Scientist: The target is a DUF7683 domain-containing protein from Nocardia: MRLVVTVFDNASAGLVEEVDVTAVGHESAAELLGVPFENLVYVQPLNSEQVSEISRRTGIALTVDTDKRSYFLEGQAEFPGETWPPVDADE

The starting nanobody, numbered sequentially along its chain, is: QVQLQESGGGLVQAGGSLRLSCAASGSSIRRYLMGWYRQAPGKQRELVAVIGLVLSNYADSVKGRFTISRDNAKNTVYLQMDSLRPEDTAVYYCNALSFGGSYEQYWGQGTQVTVSS

Computed backbone of the complex, before any changes:
């Protein structure tokens, strides 16, 4: 499952940016958000600290301006029919 | 496709409370990121609160005063607004954001909130 930060402009409601952050790691992402590992499949809002931490852990530049922009973490299927959590994954 | 209908707006004195409701039909709100936005006269639309399945987030200006919640069984999202201030005066809009690639958005018609001093 890919992990993606999506960025929306609050005034226009338009998508500004979509950034692959899978390198942050699935367990690391669940811990950072404070959600169960299985809930990574659901879109979650990010606060400014969480966006900055994803940027720091991945080395990917993410501009934080939560007054004007909204940030979300999404799990996206890498192939048709992918499910989460993995059925045969190390748990 | 989801249809959204807001209710609960009105006139209230500063320090008062209102509860906004957003009733959804046509689709389950579980499939959307649900949110409240507001637009005051002469200002750009701004995010007030969003709620995913588990987590919520708030604009700094409303933290500690506003609470977003969802009731999946009633297919409804709420915004509890406490300690209201004149600067909270705006039209409040419910929003449903699809995710996972399409990013379509659905808006309610809005409900007026007016806070008098």
């Amino acid at each position: 499952m890919r992990l993606v930060v999506t960025v929306f402009d609050n005034a226009s409601a338009g998508l500004v940016e979509e950034v692959d952050v899978t390198a942050v790691g699935h367990e690391s992402a669940a811990e950072l958000l404070g959600v169960p590992f299985e809930n990574l499949v659901y879109v979650q809002p990010l606060n400014s600290e969480q966006v900055s931490e994803i940027s720091r852990r991945t080395g990917i530049a993410l501009t934080v301006d939560t007054d004007k922009r909204s940030y979300f973490l999404e799990g996206q299927a890498e192939f048709p029919g992918e499910t989460w959590p993995p059925v045969d994954a190390d748990e | 496709q989801v249809q959204l209908q807001e209710s609960g707006g009105g006139l209230v004195q500063a320090g008062g409370s209102l509860r906004l409701s957003c009733a959804a039909s046509g689709s389950s709100i579980r499939r959307y990121l649900m949110g409240w936005y507001r637009q005051a006269p002469g200002k750009q639309r701004e995010l007030v609160a969003v709620i995913g399945l588990v987590l919520s987030n708030y604009a700094d200006s409303v933290k500690g005063r506003f609470t977003i919640s969802r009731d999946n069984a009633k297919n409804t999202v709420y915004l509890q607004m406490d300690s209201l201030r004149p600067e909270d005066t705006a039209v409040y809009y419910c929003n449903a954001l699809s995710f996972g690639g399409s990013y379509e958005q659905y808006w309610g018609q809005g409900t007026q909130v007016t806070v008098s001093s």

Colleague: All the structures and outcomes here are computed, and none is measured.

Scientist: The first mutant has L to P at position 53 in CDR2, with F to Y at 99 and Y to L at 103 in CDR3. What happens?

Colleague: Predicted affinity decreases, so the starting design remains the incumbent. There, binder L53 rests on target Y42 and binder F99 on V43. Binder Y103 covers T6, F8, L15, E18 and E74 and hydrogen-bonds to E18 and Q76, bonds a leucine side chain cannot make. The mutant has no reliable pose, and no single substitution can be blamed.

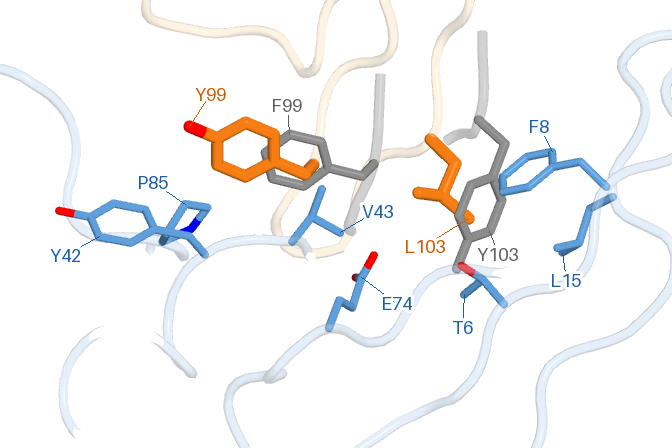
Y to L at 103 and F to Y at 99 near target F8, V43 and E74, with old side chains gray, new ones orange and target residues blue. Each close-up shows one of several predicted models, with close polar atoms joined by dashes; some don't hold up in repeat predictions, and the text doesn't count them.

Scientist: What about F to Y at position 99, G to S at 100 and Y to G at 103?

Colleague: That is a large predicted loss, with no dependable placement. Glycine removes the ring at 103, while serine may constrain binder position 100, whose backbone bonds to target E74. Their effects cannot be separated from the change at 99.

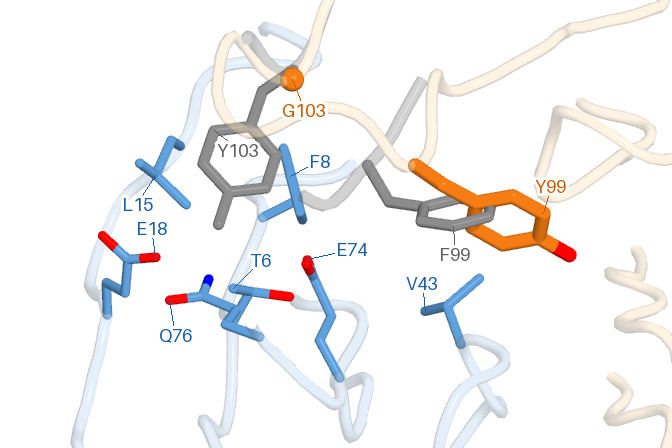
Y to G at 103 and F to Y at 99, overlaid on the incumbent's pose near target F8, V43 and E74.

Scientist: And L to D at position 55, in CDR2?

Colleague: It is predicted to be deleterious. The leucine nestles among target L33, V35, Q44 and P45. The mutant's pose is uncertain, but this largely nonpolar patch probably accommodates a charge poorly.

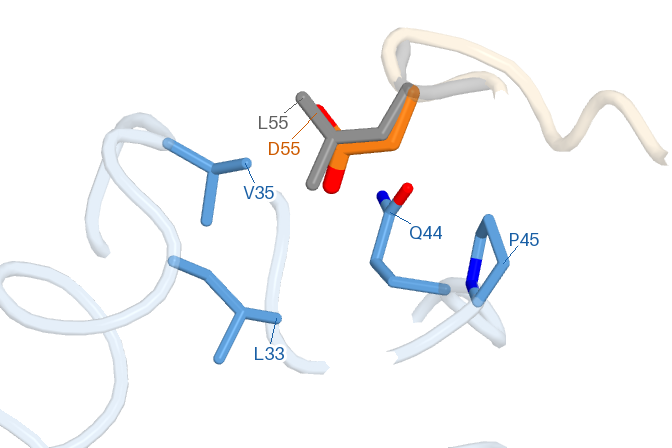
L to D at 55, overlaid on the incumbent's pose beside target L33, V35, Q44 and P45.

Scientist: How about V to I at position 54, F to L at 99 and Y to W at 103?

Colleague: Predicted affinity falls. Binder V54 touches target V35, while the two aromatics meet V43 and the patch around F8. The replacements are all hydrophobic, yet no trustworthy pose emerges, so the cause is unclear.

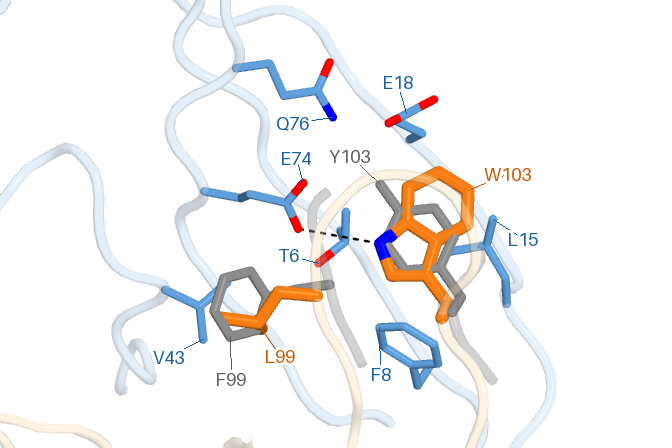
Y to W at 103 and F to L at 99 near target F8, E18, V43 and E74.

Scientist: What does N to T at position 57, in CDR2, do?

Colleague: It brings a predicted gain and becomes the incumbent. Asparagine lies against target P45 and N47 and bonds to the backbone of L46. Threonine gives up that bond but packs against all three, so its compact, branched shape may fit better.

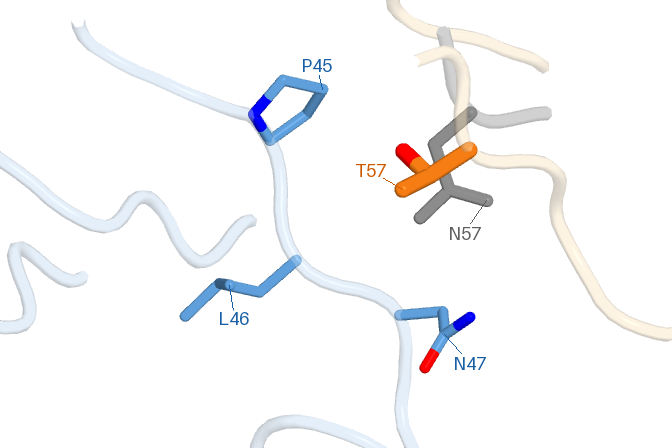
N to T at 57 beside target P45, L46 and N47.

Scientist: Next come L to F at position 53, V to E at 54 and Y to R at 103.

Colleague: Together they are predicted to be beneficial, and all are carried forward. Binder F53 keeps target Y42, adds N39 and forms a backbone hydrogen bond with V43. Where binder V54 merely touched N39, E54 hydrogen-bonds to N39 and Q44 and leans on V35. Binder R103 gives up packing on T6 and F8 but replaces the tyrosine's hydrogen bonds to E18 and E74 with salt bridges, a natural match for that acidic pair.

The pose also shifts: binder R30 pairs with target D88, and binder V50 leaves P45. No one substitution can take the credit.

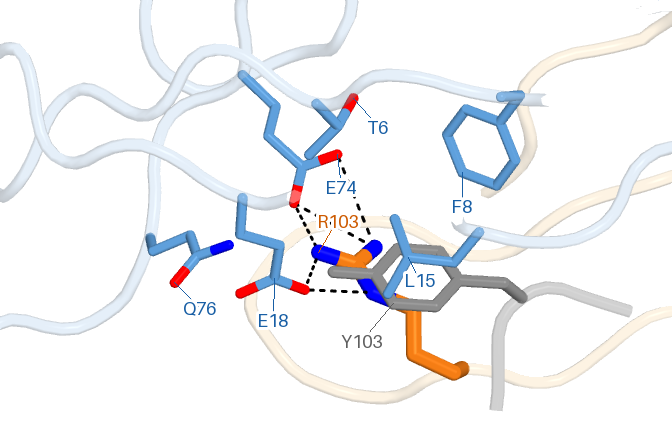
Y to R at 103 among target T6, F8, L15, E18, E74 and Q76.

Scientist: Suppose we change F to I at position 53.

Colleague: Predicted affinity drops sharply. Isoleucine still touches target Y42, but the N39 contact and the backbone bond to V43 disappear. Binder Y37, L47 and V50 also lose their packing on target A13, N10 and F72, suggesting that the ring helps seat the whole nanobody.

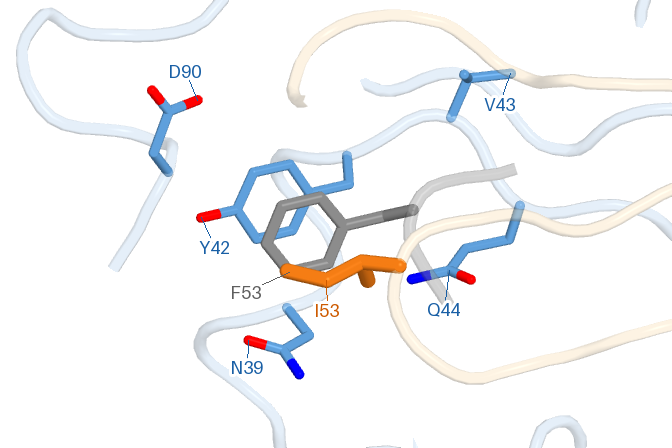
F to I at 53 near target N39, Y42, V43 and Q44.

Scientist: And L to N at position 55?

Colleague: The result is a large predicted loss. Asparagine bonds to the backbone of target L33, but of the leucine's packing it retains only P45. Binder F53 and E54 lose backbone bonds to V43 and Q44, and binder R30 loses its salt bridge. Nonpolar bulk here seems to anchor the loop.

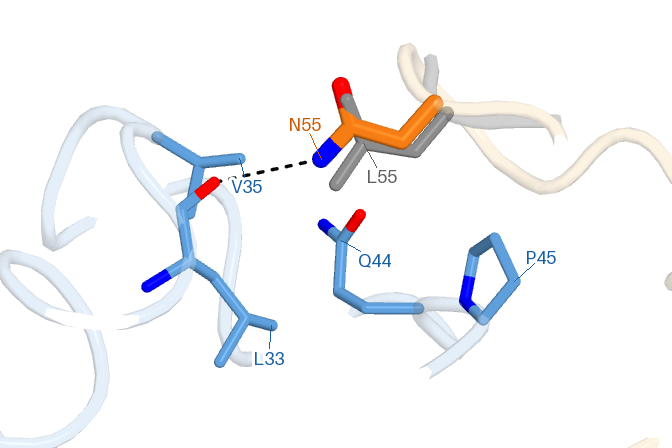
L to N at 55 beside target L33, V35, Q44 and P45.

Scientist: What about G to L at position 52, T to L at 57 and F to V at 99?

Colleague: That combination is predicted to be strongly deleterious and leaves the pose unresolved. Binder G52 just grazes target V43, Q44 and P45, and binder T57 sits on P45, so leucines might crowd that strand. Valine may also be too short to span Y42, V43 and E74 as binder F99 does. Any of these could contribute.

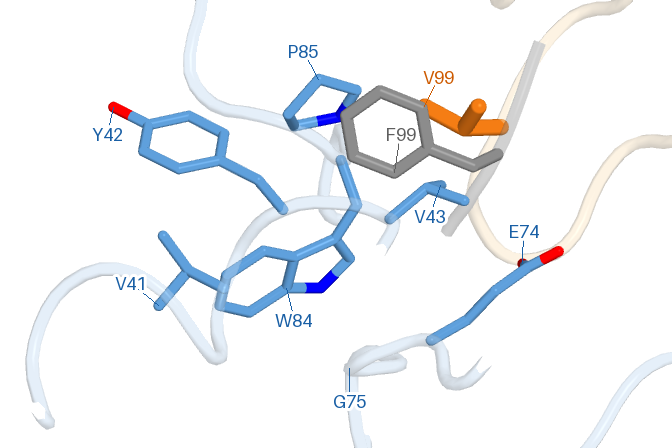
F to V at 99 near target Y42, V43, E74, W84 and P85.

Scientist: How does T to V at position 57 fare?

Colleague: It gives a predicted loss. Valine touches target P45, L46 and N47, whereas threonine in the incumbent touches only P45. However, binder E54 loses a hydrogen bond to target Q44, and binder Y37 moves from A13 to N10. The two side chains are similar in shape, so the hydroxyl may matter, though the contacts do not show how.

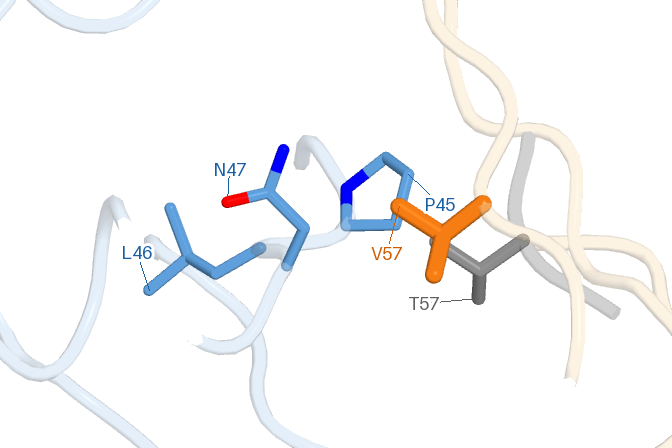
T to V at 57 beside target P45, L46 and N47.

Scientist: And L to G at position 55?

Colleague: Predicted affinity decreases steeply, and no settled pose is found. Glycine has no side chain to lay against target L33, V35, Q44 and P45. Together with aspartate and asparagine, it points to a need for hydrophobic packing here.

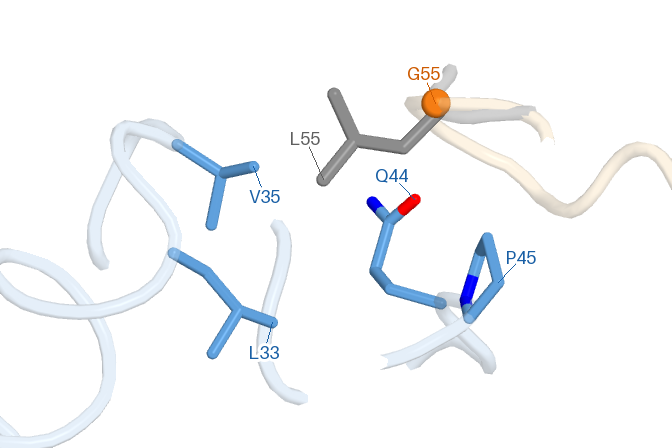
L to G at 55, overlaid on the incumbent's pose beside target L33, V35, Q44 and P45.

Scientist: What follows from G to R at position 101, in CDR3?

Colleague: A predicted loss. The glycine only brushes target E74 and Q76. Arginine ends up close to target R2, so repulsion between like charges is a plausible cause.

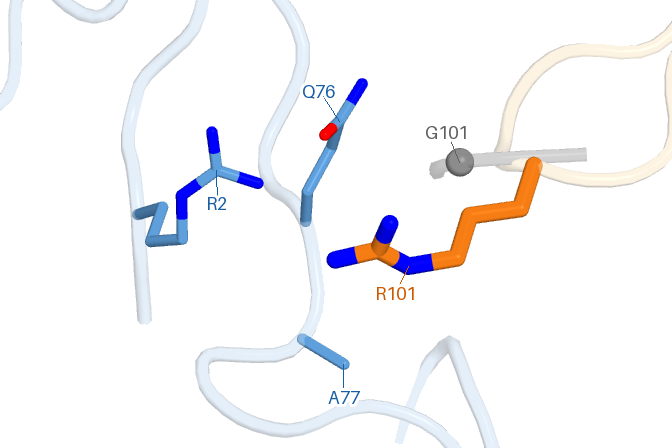
G to R at 101 near target R2, Q76 and A77.

Scientist: Take R to K at position 31 and L to V at 33, both in CDR1, with L to G at 55.

Colleague: This mutant is predicted to be highly deleterious. Binder R31 forms a salt bridge with target E91, while lysine finds no stable partner. Binder V33 preserves the packing on V43 and F72. Binder G55 keeps only a backbone bond to Q44, and the pose moves. Since that glycine is costly alone, the CDR1 substitutions cannot be judged.

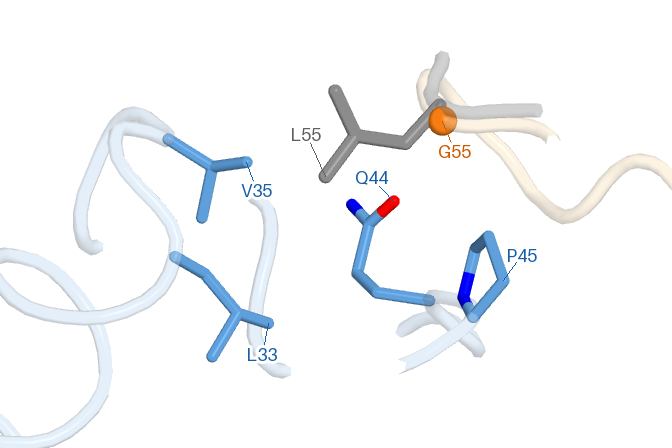
L to G at 55 beside target L33, V35, Q44 and P45.

Scientist: What about R to D at position 103?

Colleague: Predicted affinity falls a long way. Arginine rests on target L15 and forms salt bridges with E18 and E74. The mutant cannot be placed reliably, but aspartate would presumably be repelled by those glutamates.

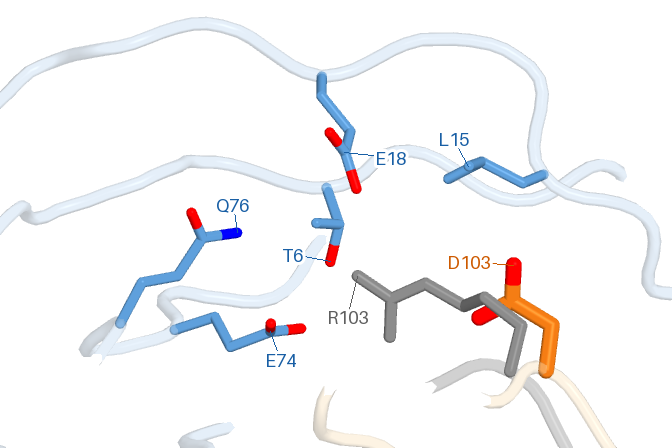
R to D at 103 near target L15, E18 and E74.

Scientist: And L to V at position 97, in CDR3?

Colleague: Predicted affinity increases, making this the incumbent. Both side chains lie against target F8. The smaller valine may fit more comfortably, but the contacts do not explain the difference.

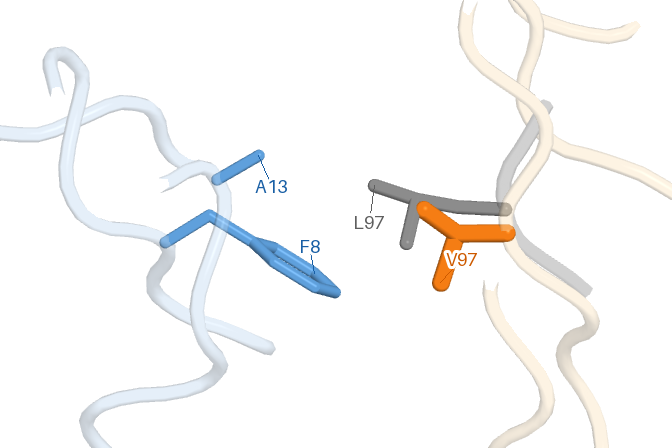
L to V at 97 near target F8 and A13.

Scientist: How about F to K at position 99?

Colleague: It carries a large predicted loss. The ring contacts target Y42, V43, E74, W84 and P85. Lysine keeps only E74 from that set, although it adds bonds to the backbones of V41 and G75. Binder G100 and R45 also lose their bonds to target E74 and S12. The new polar contacts apparently cannot replace the ring's packing.

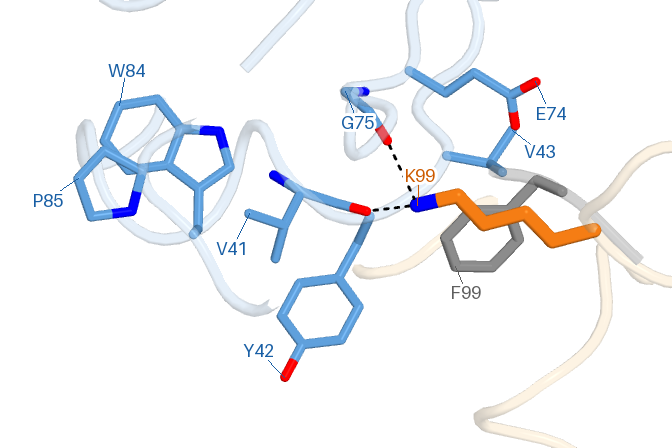
F to K at 99 among target V41, Y42, V43, E74, G75, W84 and P85.

Scientist: Which design is best overall?

Colleague: The one carrying F53, E54, T57, V97 and R103, a large predicted gain over the start, with a confidently modelled interface: QVQLQESGGGLVQAGGSLRLSCAASGSSIRRYLMGWYRQAPGKQRELVAVIGFELSTYADSVKGRFTISRDNAKNTVYLQMDSLRPEDTAVYYCNAVSFGGSREQYWGQGTQVTVSS

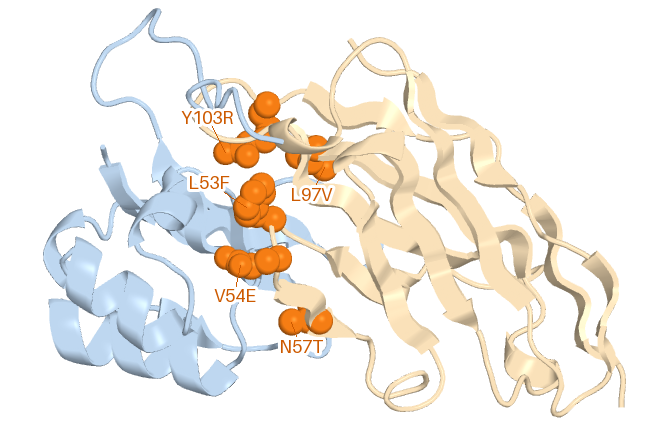
The final complex, with the target pale blue, the binder pale orange and side chains that differ from the start as orange spheres.

Scientist: So what does this target want from a binder?

Colleague: The predictions favor a CDR2 that lies along target V43 to P45, with an aromatic at binder position 53 against N39 and Y42, leucine at 55 against V35 and P45, and threonine at 57. Binder E54 supplies hydrogen bonds to N39 and Q44, though it is never tested alone.

In CDR3, they favor phenylalanine at 99 among target Y42, V43, W84 and P85, valine at 97 against F8, and a positive charge at 103 facing E18 and E74. Binder framework residues Y37, R45 and L47 meet the target's N10 to A13 loop.

They argue against isoleucine at binder position 53, polar residues or glycine at 55, valine at 57, lysine at 99, arginine at 101 near target R2, and a negative charge at 103.